# Antibody Fv variants against a bacterial guanylate cyclase domain-containing protein

Target, a bacterial guanylate cyclase domain-containing protein: MTSMNEDIAKNIVFDKLLGENSIPVRLRTKSSFSMGEIKILYHALDFLIDFYQEKTEIPKKLALVFVDVYGAFSFREGMYDKKMLNELEDIGIELQDKATQLLS

Starting Fv, numbered sequentially along each chain: VH: QVQLVQSGAEVKKPGASVKVSCKASGYTFTDAEIHWVRQAPGQGLEWVGWINAEEGFAVYAQKFRGRVTMTRDTSISTAYMELSRLRSDDTAVYYCARVLLLGIISSWYLDPWGRGTLVTVSS VL: QAVLTQPPSVSGAPGQRVTISCTGSSSIFGRRRYVHWYQQLPGTAPKLLIYENNQRPSGVPDRFSGSKSGTSASLAITGLQAEDEADYYCQSVEPGILAYVFGGGTQLTVL

Co-folded model of the target and the binder:
């Protein structure tokens, strides 16, 4: 069984949201990702929200992930079908809500 | 032909543990997560938790944290739920159910379900 | 702590239309939080009946339909038949805590 800790959670967040193999990059290049990756990303963020709940500082790299997280999941019509566009926007909204919780 | 075959009924004493199995077939086991849902006699459905089959991460309902452990063995496409420190009110049918993780969106419903495993906790 | 509320029972005569409601807070029924429905025939496991508010899986008759508006979702059954006598559950998810939530269930009696 894999146990979540701060280092594992941060690495999941960095892997999924930052860098050349991230979900935002894969969306722009029309490469695949799965709902499983989104659920694991949500799990990692929920762990970090709890971990940092009583702290006044977070690592700068973690904060950087959220600078444009909503925009990373927003696309113009024609890039994806309407159901997909709506689902991607909902992911962006959820991630922005988690960022707000983490940084509050 | 997707199937989830669960282990047989169990009778346990209070304070014991039970481990229920759920063997998957007809799909690639690591493409999904397995959920556990229980139903006490005459009552509704109660979500217990899920496990991601590929990575083994599990999420548990708060009510069960500290008493439930979910594991899986990818070599035999089988998920397990272990519930410890059993009480009489843990008497229920325990179902496993699949949530596919393929595709990008819309994997939030349970299909198919196993037939259930009756766990009876009595003194 | 999300709650999905269903009436405990509904009834109808053969051939009639019945509806089963599922009410949640705006936090659970907000933007694009789907509702799914399950049928549980007596003595059997639940079976997916309606997914993503209004989609029918293969093998589910078109007399079963679903809808969602605001904080409420509804399952409708037209042309009611004796075999429809079952318990019906709505379900949704709180993605922020990844918890799956079931309604309390509705017992449908066919008179």
């Amino acid at each position: 069984m894999t146990s979540m800790n701060e280092d594992i959670a941060k690495n999941i967040v960095f892997d999924k949201l930052l860098g050349e193999n991230s979900i935002p990059v894969r969306l722009r290049t029309k490469s695949s990702f799965s709902m499983g990756e989104i659920k694991i990303l949500y799990h990692a963020l929920d762990f970090l929200i709890d971990f940092y709940q009583e702290k006044t500082e977070i690592p700068k790299k973690l904060a950087l992930v959220f600078v444009d997280v909503y925009g990373a999941f927003s696309f113009r019509e024609g890039m994806y079908d309407k159901k997909m566009l709506n689902e991607l926007e909902d992911i962006g909204i959820e991630l922005q809500d988690k960022a707000t919780q983490l940084l509050s | 032909q997707v199937q989830l075959v669960q282990s047989g009924a169990e009778v346990k004493k209070p304070g014991a543990s039970v481990k229920v199995s759920c063997k998957a077939s007809g799909y690639t086991f690591t493409d999904a997560e397995i959920h556990w849902v229980r139903q006490a006699p005459g009552q509704g459905l109660e979500w217990v938790g899920w496990i991601n089959a590929e990575e083994g991460f599990a999420v548990y309902a708060q009510k069960f944290r500290g008493r439930v452990t979910m594991t899986r063995d990818t070599s035999i496409s089988t998920a397990y739920m272990e519930l410890s420190r059993l009480r009489s009110d843990d008497t229920a049918v325990y179902y496993c159910a699949r949530v596919l993780l393929l595709g990008i969106i819309s994997s939030w419903y349970l299909d198919p379900w196993g037939r259930g495993t009756l766990v009876t906790v009595s003194s | 702590q999300a709650v999905l509320t269903q009436p405990p029972s509904v009834s109808g005569a053969p051939g009639q239309r019945v509806t089963i409601s599922c009410t949640g807070s705006s936090s659970i029924f907000g933007r694009r939080r789907y509702v799914h429905w399950y049928q549980q025939l007596p003595g059997t496991a639940p079976k997916l009946l309606i997914y993503e508010n209004n989609q029918r899986p293969s093998g589910v008759p078109d007399r079963f339909s679903g809808s969602k508006s605001g904080t409420s979702a509804s399952l409708a059954i037209t042309g009611l038949q004796a075999e429809d006598e079952a318990d019906y559950y709505c379900q949704s998810v709180e993605p922020g805590i990844l918890a799956y939530v079931f309604g309390g269930g509705t017992q449908l009696t066919v008179l």

Every complex described here is a computed model, and every binding outcome is a prediction drawn from it rather than a measurement.

1. The first mutant carries VH G56S in CDR-H2, where the glycine only grazes target T2. Against the target, the G56S form is predicted to perform far worse than the starting design, which remains the running best. The mutant cannot be placed reliably on the target, so its contacts are unknown. Glycine may allow a backbone turn here that serine strains.

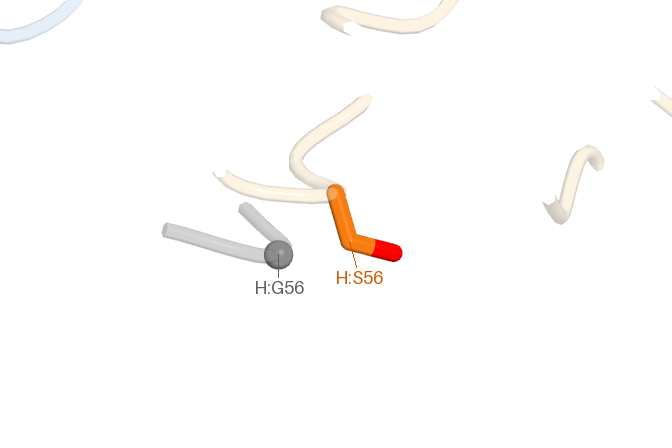
VH G56S, with no target residue near enough to draw; close-ups show the old side chain in gray, the new one in orange and any target residues in blue. Each close-up shows one of several predicted models, with close polar atoms joined by dashes; the discussion ignores those that don't recur across predictions.

2. This mutant pairs VH E33I in CDR-H1 with VH F57V in CDR-H2. The glutamate forms a salt bridge with target K39, and the phenylalanine lies against target T2, M4, I12 and I40. Predicted affinity for the variant goes down sharply. No dependable binding arrangement emerges. Losing a charge partner and shrinking a broad hydrophobic side chain could both be costly, but their effects cannot be separated.

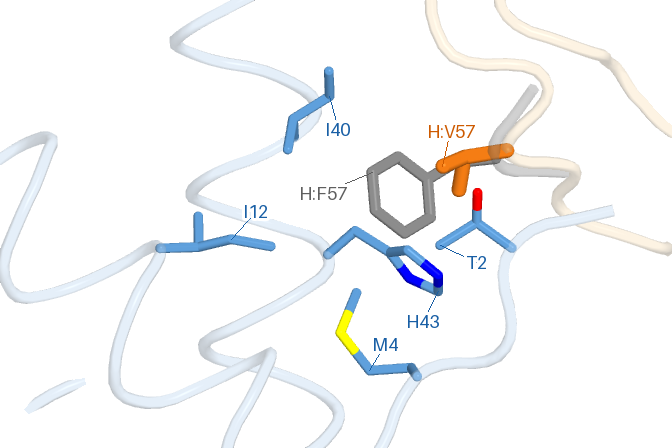
VH F57V, overlaid on the earlier design's pose, with target T2, M4, I12, I40 and H43.

3. VH I105N in CDR-H3 comes with VL P95A in CDR-L3. The isoleucine rests on target M35 and E87, while the proline just brushes target E94. The pair of swaps enhances predicted affinity for the target, and this mutant becomes the running best. VH N105 keeps only a light touch on target M35, VL A95 remains marginal, and VL R31 gains a salt bridge to target E94. A polar amide may suit the neighborhood of acidic target E87, or removing proline may relax CDR-L3; neither swap can be credited alone.

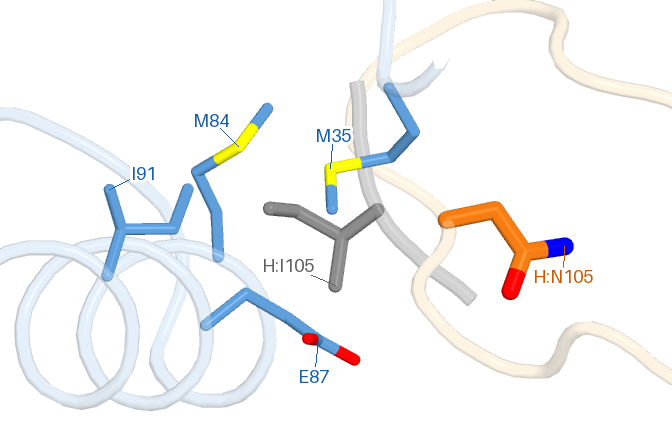
VH I105N with target M35, M84, E87 and I91.

4. VH F57L replaces the ring that now spans target T2, M4, I8, I12 and I40. With F57L, the modelled affinity of the binder stays about where it was, and the running best keeps phenylalanine. Leucine retains only the contact with target I40, while VH I104 picks up target M35. A sizeable hydrophobic side chain on I40 may supply much of what this position needs, or the added contact may offset the losses.

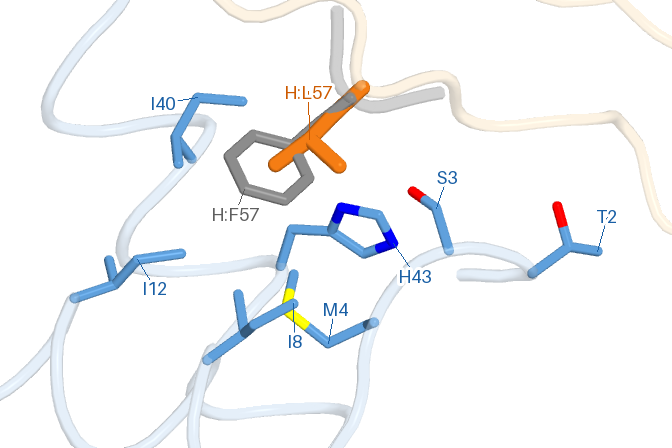
VH F57L with target T2, M4, I8, I12, I40 and H43.

5. VH A58Q changes a CDR-H2 alanine that scarcely reaches target H43. The A58Q form is predicted to perform on a par with the running best and is not carried forward. Glutamine leans on target M1, and its backbone hydrogen-bonds to target H43. These additions may be too exposed to repay the cost of ordering a flexible side chain.

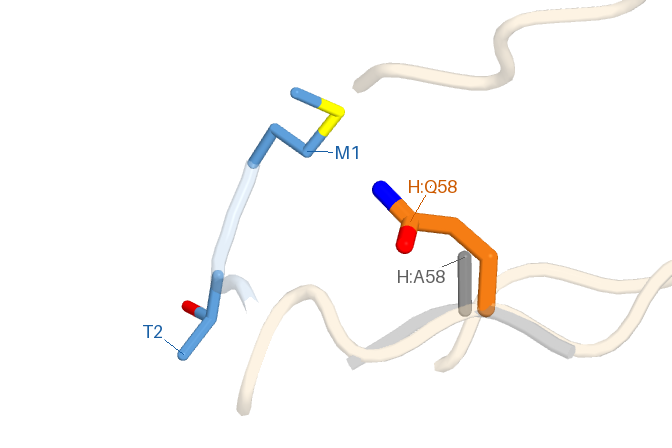
VH A58Q with target M1 and T2.

6. VH H35W in CDR-H1 is combined with VH L101G in CDR-H3. The histidine lightly touches target K39; the leucine sits against target G36 and K39 and shares a main-chain hydrogen bond with target M35. Predicted affinity for this variant drops steeply. The model finds no trustworthy pose. Tryptophan may crowd the space near K39, and glycine may both remove packing and loosen the loop, so either swap or both could be responsible.

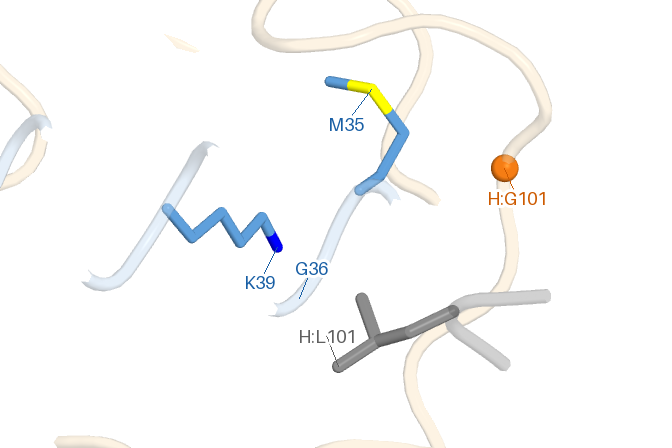
VH L101G, overlaid on the earlier design's pose, with target M35, G36 and K39.

7. VH S107A removes the hydroxyl from a CDR-H3 serine that has no consistent target contact. The swap enhances computed affinity for the target and joins the running best. Alanine nestles against target M35, and its backbone hydrogen-bonds to target K39. VH I104 also gains packing with target M35, and VH E55 with target I40, although hydrogen bonds from VH G103 to target M35 and from VH S106 to target E87 disappear. A small nonpolar side chain probably lets the loop settle more snugly around the methionine.

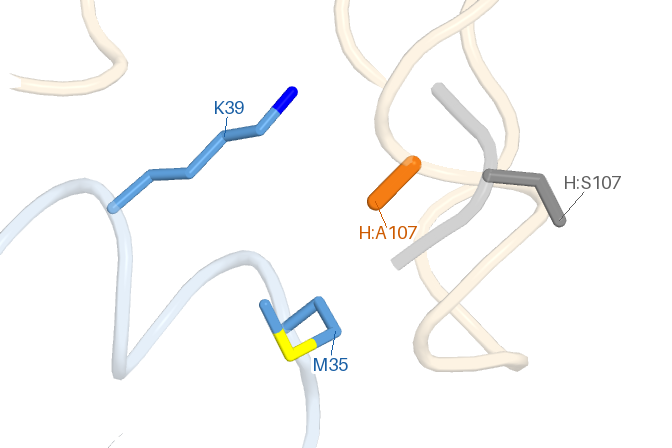
VH S107A with target M35 and K39, the old binder overlaid on the new pose.

8. VH G103I adds a branched side chain to CDR-H3 at a glycine that skims target M35. With G103I, the predicted affinity of the binder falls a long way. Isoleucine makes only glancing contact with target F33 and S34. VL I97 gains contact with target K39, but VH A107 loses its hold on target M35 and K39, and the main-chain hydrogen bond between VH G56 and target T2 breaks. The bulk likely reshapes the loop and shifts the binder.

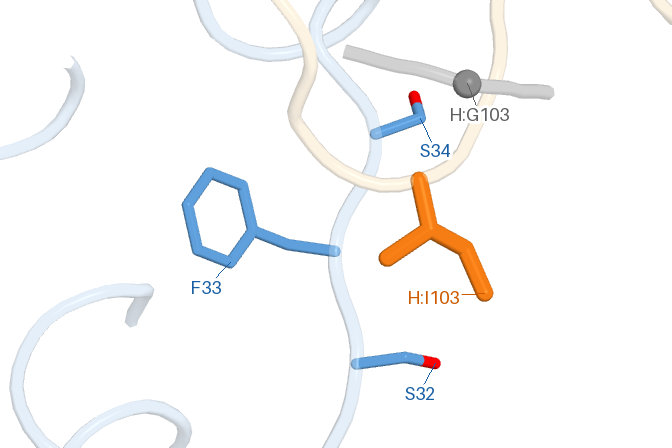
VH G103I with target S32, F33 and S34, the old binder overlaid on the new pose.

9. VH G103R puts a long, charged side chain at the same glycine beside target M35. Against the target, the G103R form is expected to perform worse than the running best. Arginine hardly engages M35, and the bond between VH G56 and target T2 is again missing. Since both a hydrophobic and a charged replacement fare poorly, the loop probably depends on glycine's small size or backbone freedom.

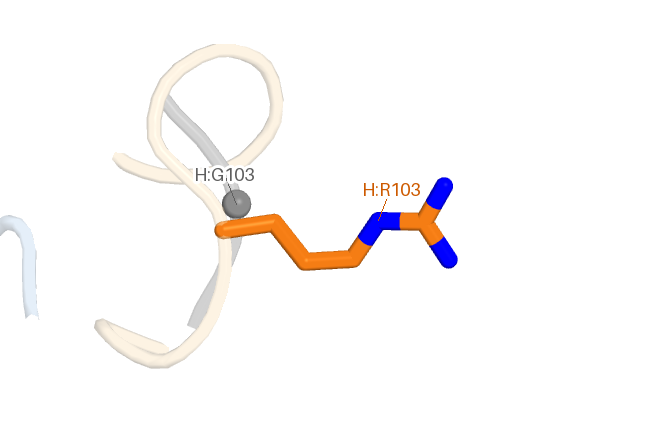
VH G103R, with no target residue near enough to draw.

10. VH N105Y is paired with VL L98M in CDR-L3. In the running best, the asparagine hydrogen-bonds to target E87, and the leucine lies against target Y42 and H43. Predicted affinity for the variant goes down markedly. Tyrosine contacts target K83 and E87 and bonds to the backbone of target M84, while methionine meets target K39 and Y42. In CDR-H2, however, VH E55 and G56 lose their bonds to target T2, and VH F57 leaves target I8. The new local contacts may come at the expense of overall fit, though which swap drives this is unresolved.

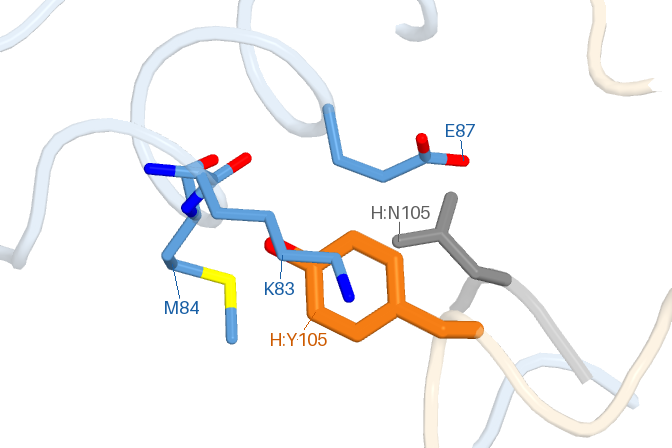
VH N105Y with target K83, M84 and E87.

11. VH F57Q puts an amide in place of the ring, which here covers target T2, M4, I8, I12, I40 and H43. The swap reduces modelled affinity for the target. Glutamine reaches only I40, and VH E55 and G56 let go of target T2, although VH I104 gains target L88. Leucine is tolerated with the same reduced footprint, which suggests that hydrophobic character matters more here than the ring itself.

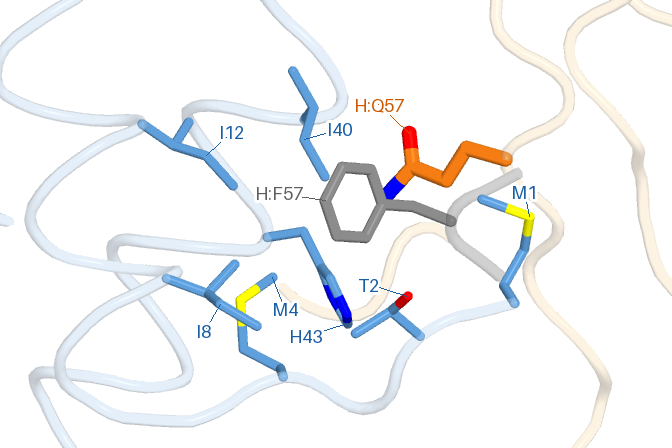
VH F57Q with target T2, M4, I8, I12, I40 and H43.

12. VH I104Y changes the CDR-H3 isoleucine lodged among target F33, M35, M84 and E87. With I104Y, the computed affinity of the binder falls sharply. Tyrosine keeps only F33 and M84, and VH A107 comes away from target M35 and K39. New hydrogen bonds from VH S106 and VL Y34 to target E87 do not compensate. The larger, flat side chain probably lifts the loop off the methionine.

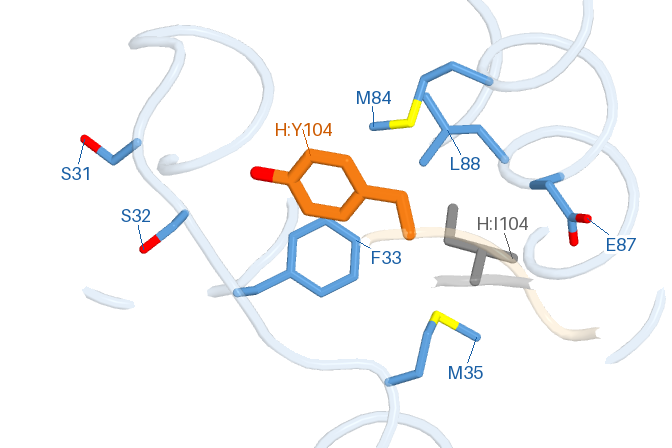
VH I104Y with target F33, M35, M84, E87 and L88.

13. VL E52D shortens the CDR-L2 glutamate that forms a salt bridge with target K83. The E52D form is predicted to perform worse than the running best. Aspartate has no lasting target contact, and VH G56 loses its bond to target T2. The charge is unchanged, so the likely problem is reach: one methylene fewer leaves the carboxylate short of the lysine.

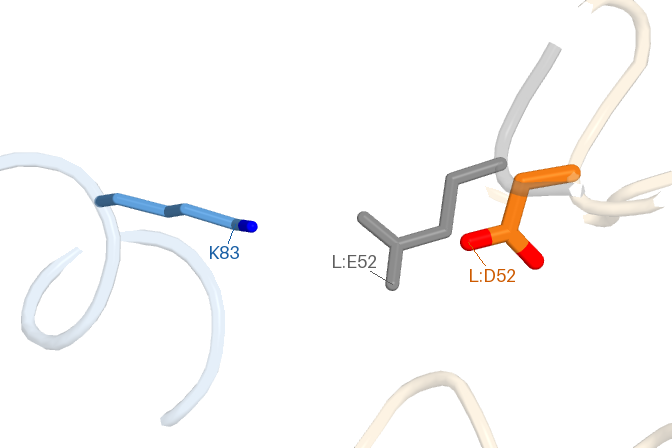
VL E52D with target K83.

14. VL V93L enlarges a CDR-L3 valine that makes no persistent contact with the target. Predicted affinity for the V93L variant goes up, making it the running best. Leucine makes no persistent contact either, so the contacts do not explain the gain. Better support of the loop from within the Fv is one possibility.

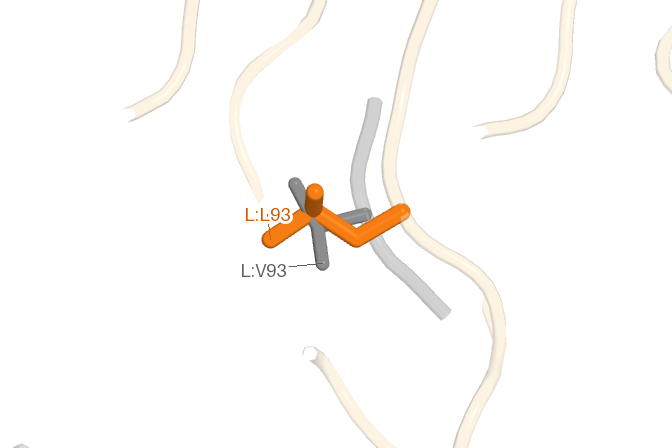
VL V93L, with no target residue near enough to draw.

15. VH V59H replaces the CDR-H2 valine resting against target H43. The swap greatly reduces predicted affinity for the target. Histidine keeps that contact and adds a hydrogen bond to H43, but VH G56 loses its bond to target T2, VH L101 its packing with target M35, and VL G96 its bond to target K98. Such scattered losses suggest that the larger side chain tilts the whole Fv.

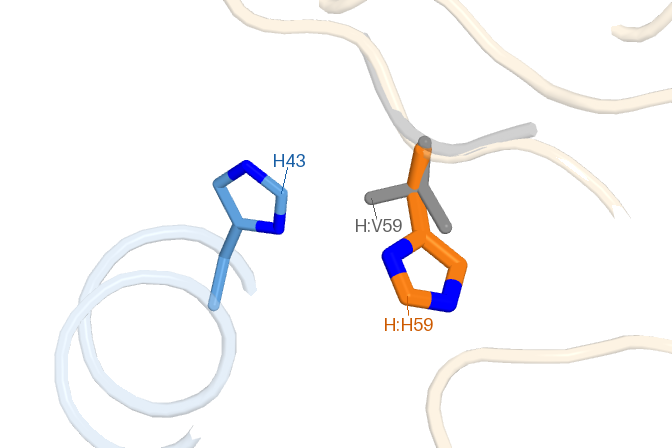
VH V59H with target H43.

The best design overall is mutant 14, which carries VH I105N, VH S107A, VL V93L and VL P95A. It is predicted to bind far better than the starting design, and its interface is modelled with confidence.

Final Fv: VH: QVQLVQSGAEVKKPGASVKVSCKASGYTFTDAEIHWVRQAPGQGLEWVGWINAEEGFAVYAQKFRGRVTMTRDTSISTAYMELSRLRSDDTAVYYCARVLLLGINSAWYLDPWGRGTLVTVSS VL: QAVLTQPPSVSGAPGQRVTISCTGSSSIFGRRRYVHWYQQLPGTAPKLLIYENNQRPSGVPDRFSGSKSGTSASLAITGLQAEDEADYYCQSLEAGILAYVFGGGTQLTVL

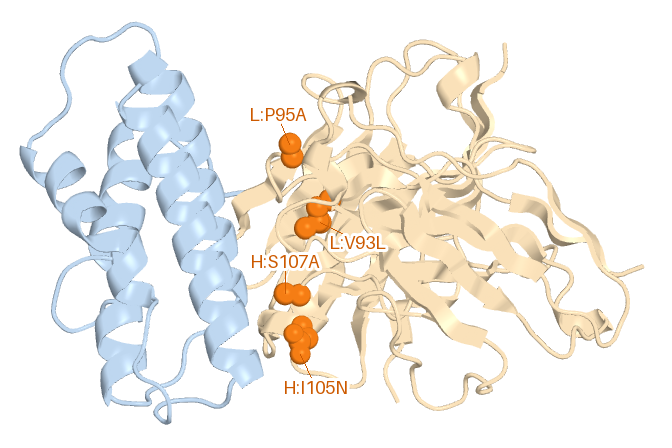
The whole final complex, with the target in pale blue, the binder in pale orange and the side chains that differ from the start as orange spheres.

The predictions favor a binder that fits closely around target M35 and K39. CDR-H3 supplies nonpolar packing through VH L101, I104, A107 and W108, with isoleucine preferred to tyrosine at VH 104 and alanine to serine at VH 107. The acidic VH E33 and the hydrogen-bonding VL Y100 meet the lysine. In CDR-H2, the models favor a sizeable hydrophobic residue at VH 57 over target I40, and a compact valine at VH 59 beside target H43.

The light chain matches the target's charges, with VL R32 and R33 facing target E89, D90 and E94, and a full-length glutamate at VL 52 reaching target K83. VL I97 and L98 cover target Y42, and leucine is favored at VL 93 despite having no steady contact.

The predictions argue against replacing VH G56 or G103, shortening VL E52, or adding bulk at VH 59 or 104. An extra hydrogen bond is a poor trade when it unsettles the packing around target M35 or the backbone pairing with target T2.